A minibinder against endoribonuclease YbeY

The surface of endoribonuclease YbeY covered by this binder had three parts: a set of strands mixing aliphatic and charged side chains, a helical flank presenting a tyrosine and an arginine, and a loop rich in acidic residues. The binder was a helical protein of 67 residues. All structures and changes in binding described here were computed, not measured.

Target sequence: MSQENIIVNVIVTPKTKNKVNPSIIKHAAQATLRAEGKTRASLSVKVTDDQEMQLLNKTYRNTDSTTDVLAFNQDYIDPETDLLYLGDIVISYEQAKLQADEHKWAVHEECALLTIHGTLHLLGYDHSNPEEKDEMWNKQNNILRCVMISGMEDSA

Starting binder sequence: SERKRRLEEELKETLKKVEEAAKDKGQWEGYANALAGNRFFAPHMSEKRLEFLIERFKRILEEVRAQ

Predicted structure:
């Protein structure tokens, strides 16, 4: 028996408000934390545009281009919730849409995948070598399947 | 709110000081995640969280300068 308290703050912009499903993103982050045994934690996910993403990537990753997802570890106790705040995930809507089209699925499915990916990075997973990449990829796919089954119960 | 905007600005200024001190010590890369996330997400934070982070980064600033 566990006392779960997972808080996921999903932030959209005026440009992305009607283009994404915040509930799917919330479910994706929650499912990842549950799968990794982190049932008393919090994090934030913001879905933004390529312009903001390019600025973040240039400023903090020394890469003058957009990207699909960035994760920023914070690892402090949030005084409002008394939960470990793992950090921040930023998703580019345009890159998510492009990748969703390539994968031949809906943008909300891509946002779920990118949220899972970012959450695993906040938890310390990396893909800098083939063994880590395979492990992380397998975790992502297993979690994604669970999210698509349960999270789709509410979709029209 | 007026108070929240002032706290956001104070956090921004505090983070800038940490960034400058960390660059002076050759340690900027170790602080990049904290600087990025807190600058980008500050508009979405509560006043209580902003106050906490201002104090946290003031302590970090003192630690960096002491190295």

At the outset, the binder's second helix laid W28, N33, A36 and R39 against the region of target Y60, R61 and F72, while its F40, F41 and H44 reached the strands. The third helix brought K48, R49, F52 and L53 to the target loop around Y76, P79 and E80. Each design made one or two swaps in the incumbent, the best binder up to that point, and the swaps were kept only if predicted binding improved.

The first design combined K48G and R56I, and was expected to bind more weakly than the incumbent. Binder K48 had rested against target P79 and E80 and hydrogen-bonded to the P79 backbone, whereas glycine offered only a backbone hydrogen bond to E80. Binder R56 had grazed target Q74, D75 and Y76, and isoleucine made no lasting contact. Either loss along the loop could have been responsible.

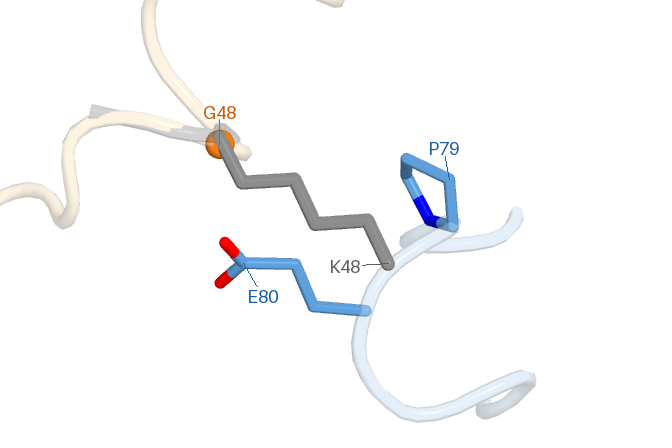
K48G beside target P79 and E80, with the old side chain in gray, the new in orange and target residues in blue. Here and below, any dashes link polar atoms that lie close in one sampled model; a bond that most other predictions lack is treated as absent in the text.

With L53V, predicted affinity was compromised. The binder's leucine had packed against target Y76, and the shorter valine scarcely reached the ring. Valine also branches close to the backbone and suits a helix less well, so the cost may have come from its shape and not simply from the lost contact.

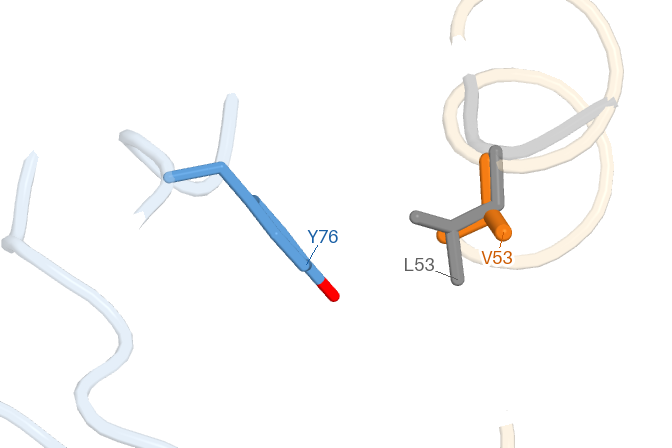
L53V beside target Y76.

The A34Q design was set against the incumbent, and its computed binding was superior. Alanine had only brushed target N73 and Q74. Glutamine lay against Q74 and formed a backbone hydrogen bond with it, suggesting that a longer polar residue made better use of this edge of the loop. The swap was carried forward.

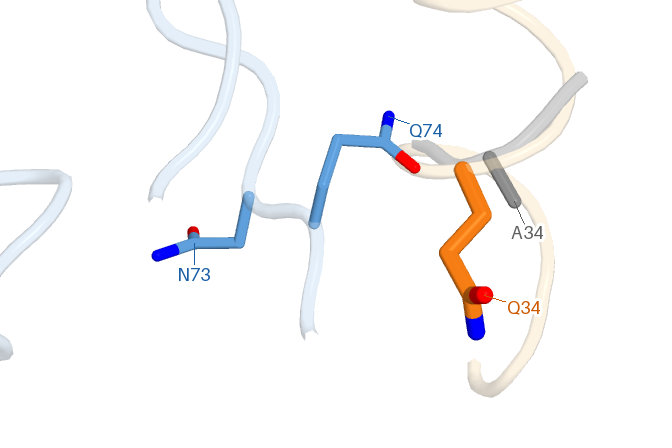
A34Q beside target N73 and Q74.

With K48Y and R49M installed, the binder was predicted to be far inferior. Tyrosine still covered target P79 and E80, but without lysine's hydrogen bond to the backbone. Methionine spread across target Y76, D78, P79 and E80, giving up arginine's hydrogen bonds to Y76 and Y85. The pair removed two positive charges facing an acidic loop, for which nonpolar contact was probably a poor substitute.

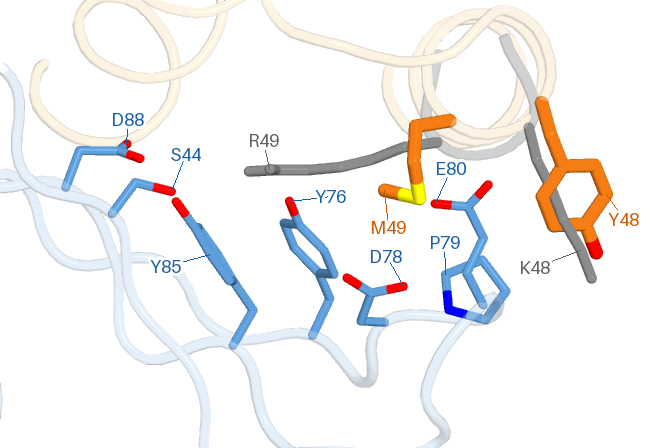
R49M and K48Y with target Y76, D78, P79, E80 and Y85.

The design carrying F41L and K48N was expected to bind much more weakly than the incumbent. Binder F41 had spanned target I11, S44, K46, D88 and V90, of which leucine reached only D88, and asparagine at 48 touched only target E80. The hydrogen bond from binder H44 to target K46 also disappeared. Strand and loop contacts thinned together, so neither swap could be blamed alone.

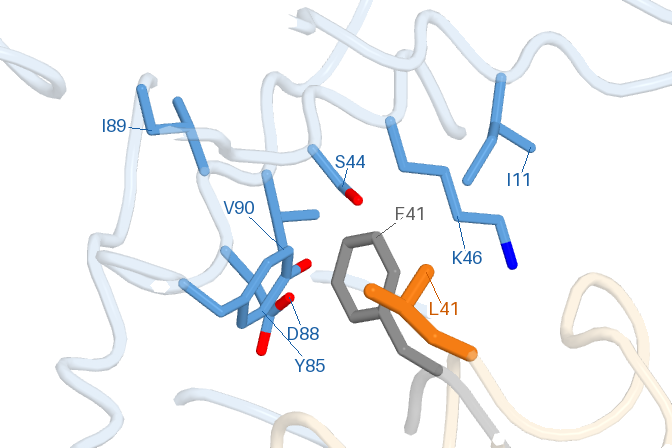
F41L among target I11, S44, K46, D88 and V90.

For K48L with R49K, predicted affinity was essentially unaltered, and the incumbent stayed. Leucine preserved the packing against target P79 and E80, though not the backbone hydrogen bond. Lysine at 49 kept a hydrogen bond to target Y76 and added a salt bridge to D78. Binder K48 thus appeared replaceable, at least when its neighbor paired a positive charge with the loop.

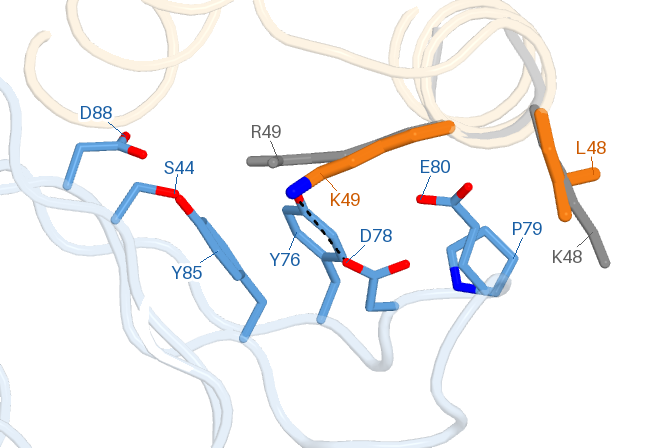
R49K and K48L with target Y76, D78, P79 and E80.

When N33H and F41K were tried together, modelled binding was inferior to the incumbent's. Histidine leaned on target N73, abandoning asparagine's hydrogen bonds to R61 and Q74 and its contact with F72. Lysine formed a salt bridge with target D88 and a hydrogen bond to Y85, but lacked the phenyl ring's broad coverage of the strands. Binder N38 also lost its bond to target Q74. The new interactions apparently did not repay those surrendered.

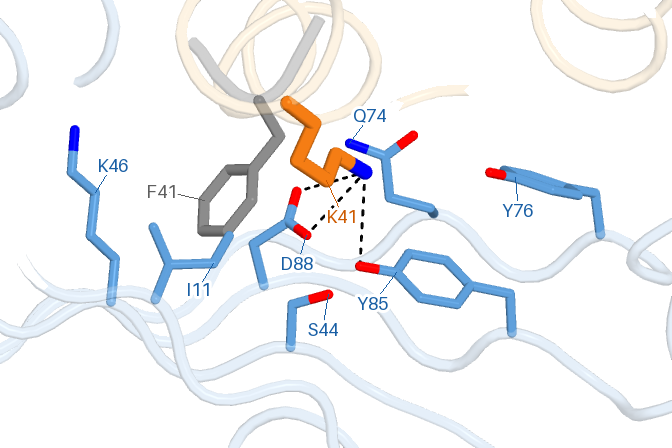
F41K with target I11, S44, K46, Y85 and D88.

L53R gave what was predicted to be a far inferior binder. Arginine still lay against target Y76 and even hydrogen-bonded to it, but its surroundings changed. Binder R49 lost its own bond to Y76 and engaged target D78 and E80, while binder N33 and Q34 each lost a contact with target Q74. A long cation here may have unsettled its neighbors, a cost that its own contacts would not reveal.

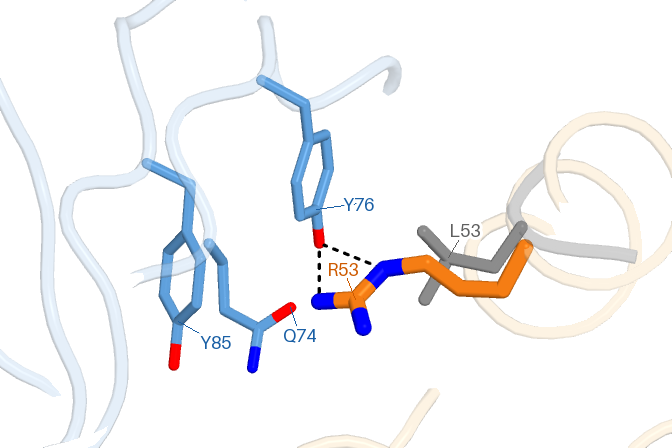
L53R with target Q74, Y76 and Y85.

The design pairing W28F with N33D was expected to bind more tightly than the incumbent. Phenylalanine rested on target Y60 as tryptophan had. Aspartate, nearly the same shape as asparagine, turned the hydrogen bond with target R61 into a salt bridge, retained the contacts with F72 and Q74, and added a hydrogen bond to the N73 backbone. Charge pairing was a plausible source of the gain, although neither swap was tested alone. Both were carried forward.

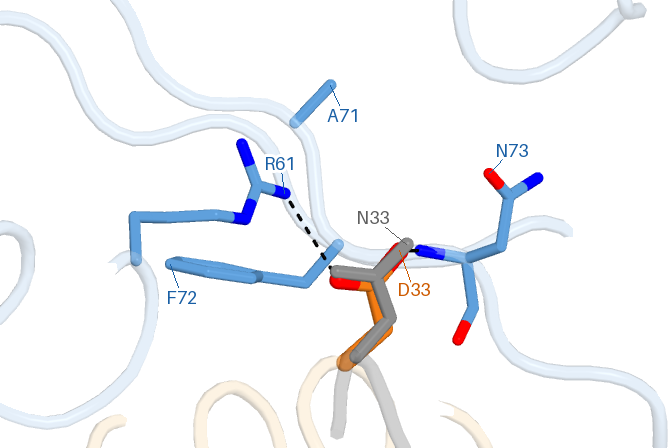
N33D with target R61, A71, F72 and N73.

With F28G and F40L, computed affinity was about the same, and neither swap was kept. Glycine gave up the contact with target Y60. Binder F40 had touched target K46, T48, E52, L56 and V90, and leucine retained only K46. Binder R39 gained a hydrogen bond to target Y60, but the contacts did not readily explain why removing two aromatic rings cost so little.

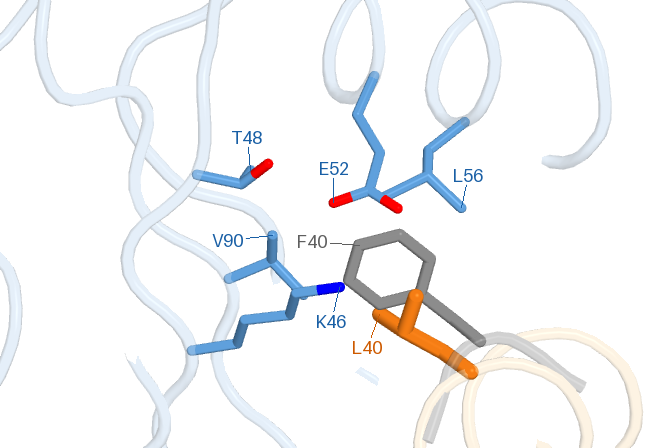
F40L with target K46, T48, E52, L56 and V90.

The design with G37I and L53N was compared with the incumbent, and its predicted binding was indistinguishable. Isoleucine packed against target F72 and D88, which glycine had hardly reached, and asparagine exchanged leucine's packing on target Y76 for a hydrogen bond. Binder Q34 gained hydrogen bonds to target N73 and Q74 as binder D33 lost them, and binder F28 left target Y60. Gains and losses seemed to cancel, and the incumbent remained.

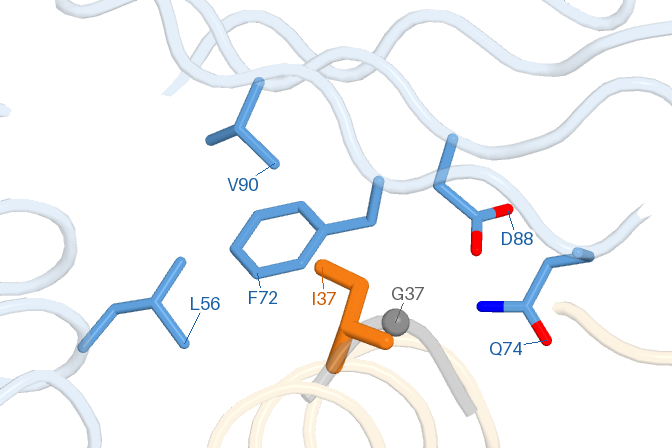
G37I with target F72, Q74 and D88.

With F28V and K48Y in place, the modelled binder was inferior. Valine made no steady contact with target Y60. Tyrosine again lay over target P79 and E80 without lysine's charge or its bond to the backbone. Since glycine at 28 had been tolerated, suspicion leaned toward the tyrosine, though the different partner swaps left the matter open.

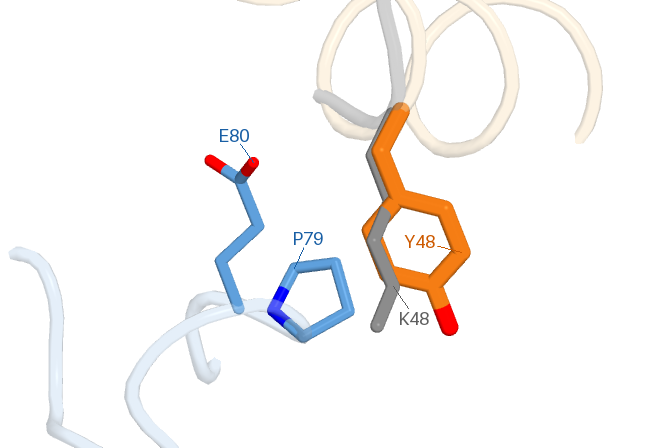
K48Y beside target P79 and E80.

The combination of N38D and K48I was expected to bind much more weakly than the incumbent. Binder N38 had hydrogen-bonded to target Q74, whereas aspartate lost that bond and put a negative charge near target D88. Isoleucine kept only the packing against target P79 and E80. Repulsion was a likely contributor: the same amide-to-acid change that met an arginine at binder position 33 here met another carboxylate.

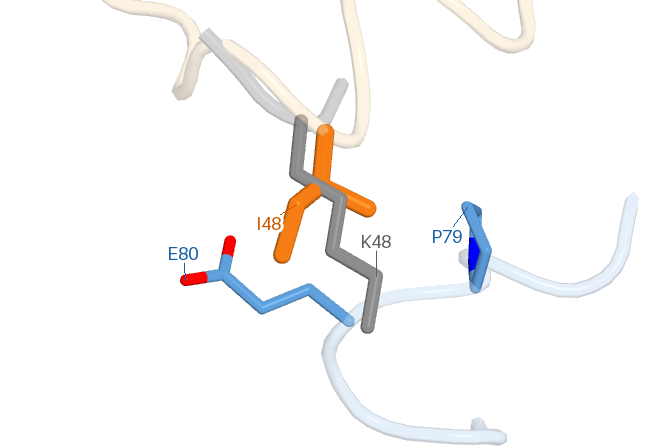
K48I beside target P79 and E80.

For F40N with F41Y, predicted affinity was severely compromised. Asparagine made only glancing contact with target K46, E52, L56 and V90. Tyrosine retained much of the old ring's footprint and hydrogen-bonded to the backbone of target I89, but no longer rested on V90. Bringing polar groups onto this partly hydrophobic surface may have cost more in lost hydration than the new bond returned.

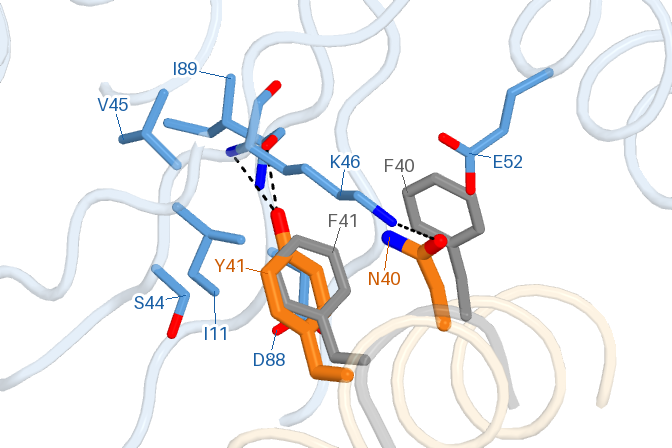
F41Y and F40N with target I11, S44, K46, E52, D88 and I89.

The design with N38T and F40A was set against the incumbent, and its computed binding was superior. Threonine lost the hydrogen bond to target Q74 and only skimmed Q74 and D88. Alanine kept a contact with target L56 and made a backbone hydrogen bond to K46. Meanwhile binder R39 packed against and hydrogen-bonded to target Y60, and a backbone bond to target Q74 passed from binder D33 to Q34. Smaller side chains may have let the helix settle differently, though their separate effects were unknown. Both swaps were carried forward.

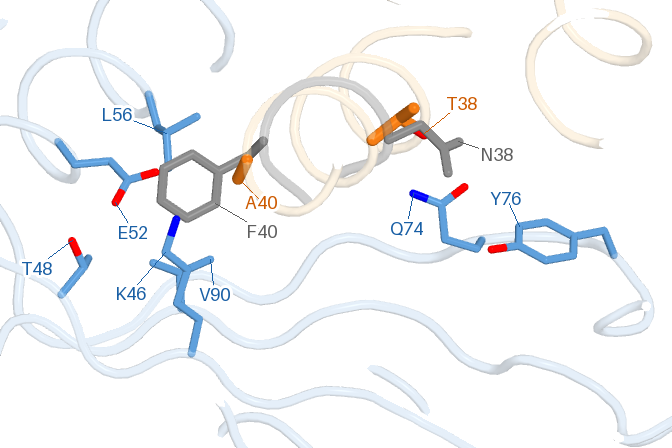
F40A and N38T with target K46, E52, L56, Q74 and V90.

With L53N installed alone, the binder was predicted to be equivalent, and leucine was retained. Asparagine made little contact with target Y76, but binder R49 gained a salt bridge to target E80 and binder R39 reached target L55, perhaps in compensation. Valine had also withdrawn from Y76 and had fared worse in the starting binder, so contact with that ring could not by itself account for the results at this position.

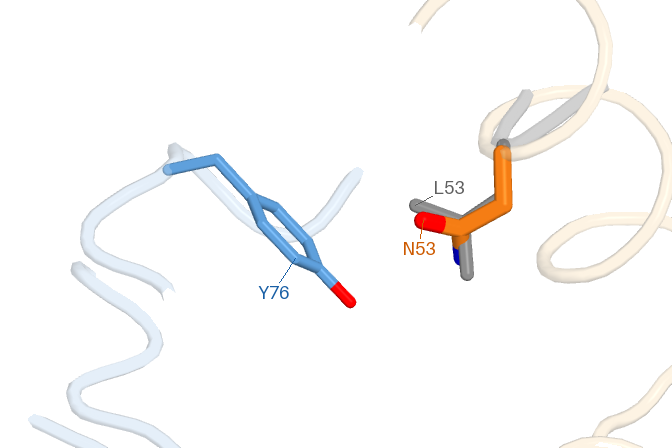
L53N beside target Y76.

The F41V design was expected to bind about as tightly as the incumbent, and was not adopted. Valine held on to target I11 and D88 but lost S44, V45, K46 and V90. The contacts offered no explanation for this tolerance. The result cautioned against attributing the earlier setbacks involving binder position 41, all of them double swaps, simply to the loss of phenylalanine.

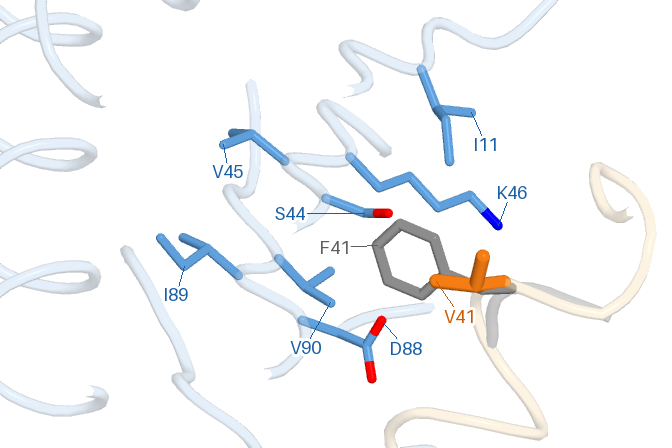
F41V among target I11, S44, V45, K46, D88 and V90.

With G37D, modelled affinity fell sharply. Where glycine had barely met the target, aspartate packed against F72 and D88 and hydrogen-bonded to Q74, but its charge now lay close to that of D88. Binder D33 lost its salt bridge to target R61 and its bond to the N73 backbone, and binder F28 came off target Y60. Because the bulky isoleucine had been accommodated here in an earlier pair, charge was a likelier cause than size.

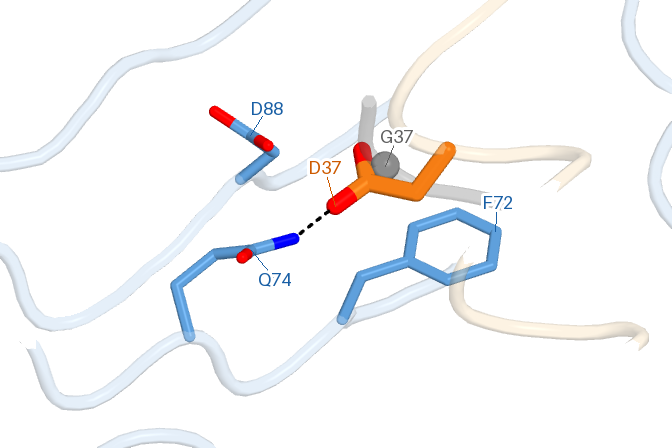
G37D with target F72, Q74 and D88.

The best design overall was the incumbent that had accumulated A34Q, then W28F and N33D, then N38T and F40A. It was predicted to bind far better than the starting binder, and its interface was modelled with confidence.

Final binder sequence: SERKRRLEEELKETLKKVEEAAKDKGQFEGYADQLAGTRAFAPHMSEKRLEFLIERFKRILEEVRAQ

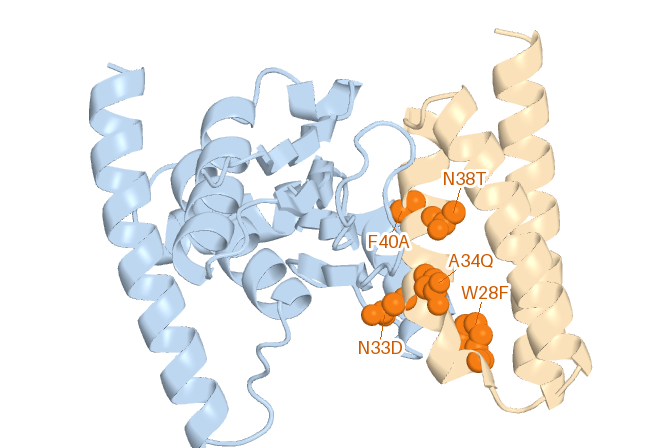
The whole final complex, with the target in pale blue, the binder in pale orange and the side chains that differ from the start as orange spheres.

On the target's helical flank and the adjoining edge of the loop, the predictions favored a binder with aspartate at 33 facing target R61 and glutamine at 34 beside target Q74, the latter being the only swap shown to help by itself. Binder F28, L35, A36 and R39 gathered around target Y60. Toward the strands, the preferred binder paired a small neutral threonine at 38 with alanine at 40, leaving its F41 and H44 to cover target I11 and K46. Broad contact did not make a ring indispensable, since alanine served at 40 and valine was tolerated at 41.

Along the acidic loop, the predictions favored a positive, hydrogen-bonding side chain at binder position 49, with lysine at 48 or, alongside K49, leucine. Binder F52 and L53 lay against target Y76, and position 53 accepted asparagine but not valine or arginine. The changes to avoid were those that accompanied the largest predicted losses: an acid at binder 37 or 38 near target D88, removal of both positive charges at 48 and 49, arginine at 53, more polar residues at 40 and 41 together, and simultaneous trimming of the contacts made by 41 and 48.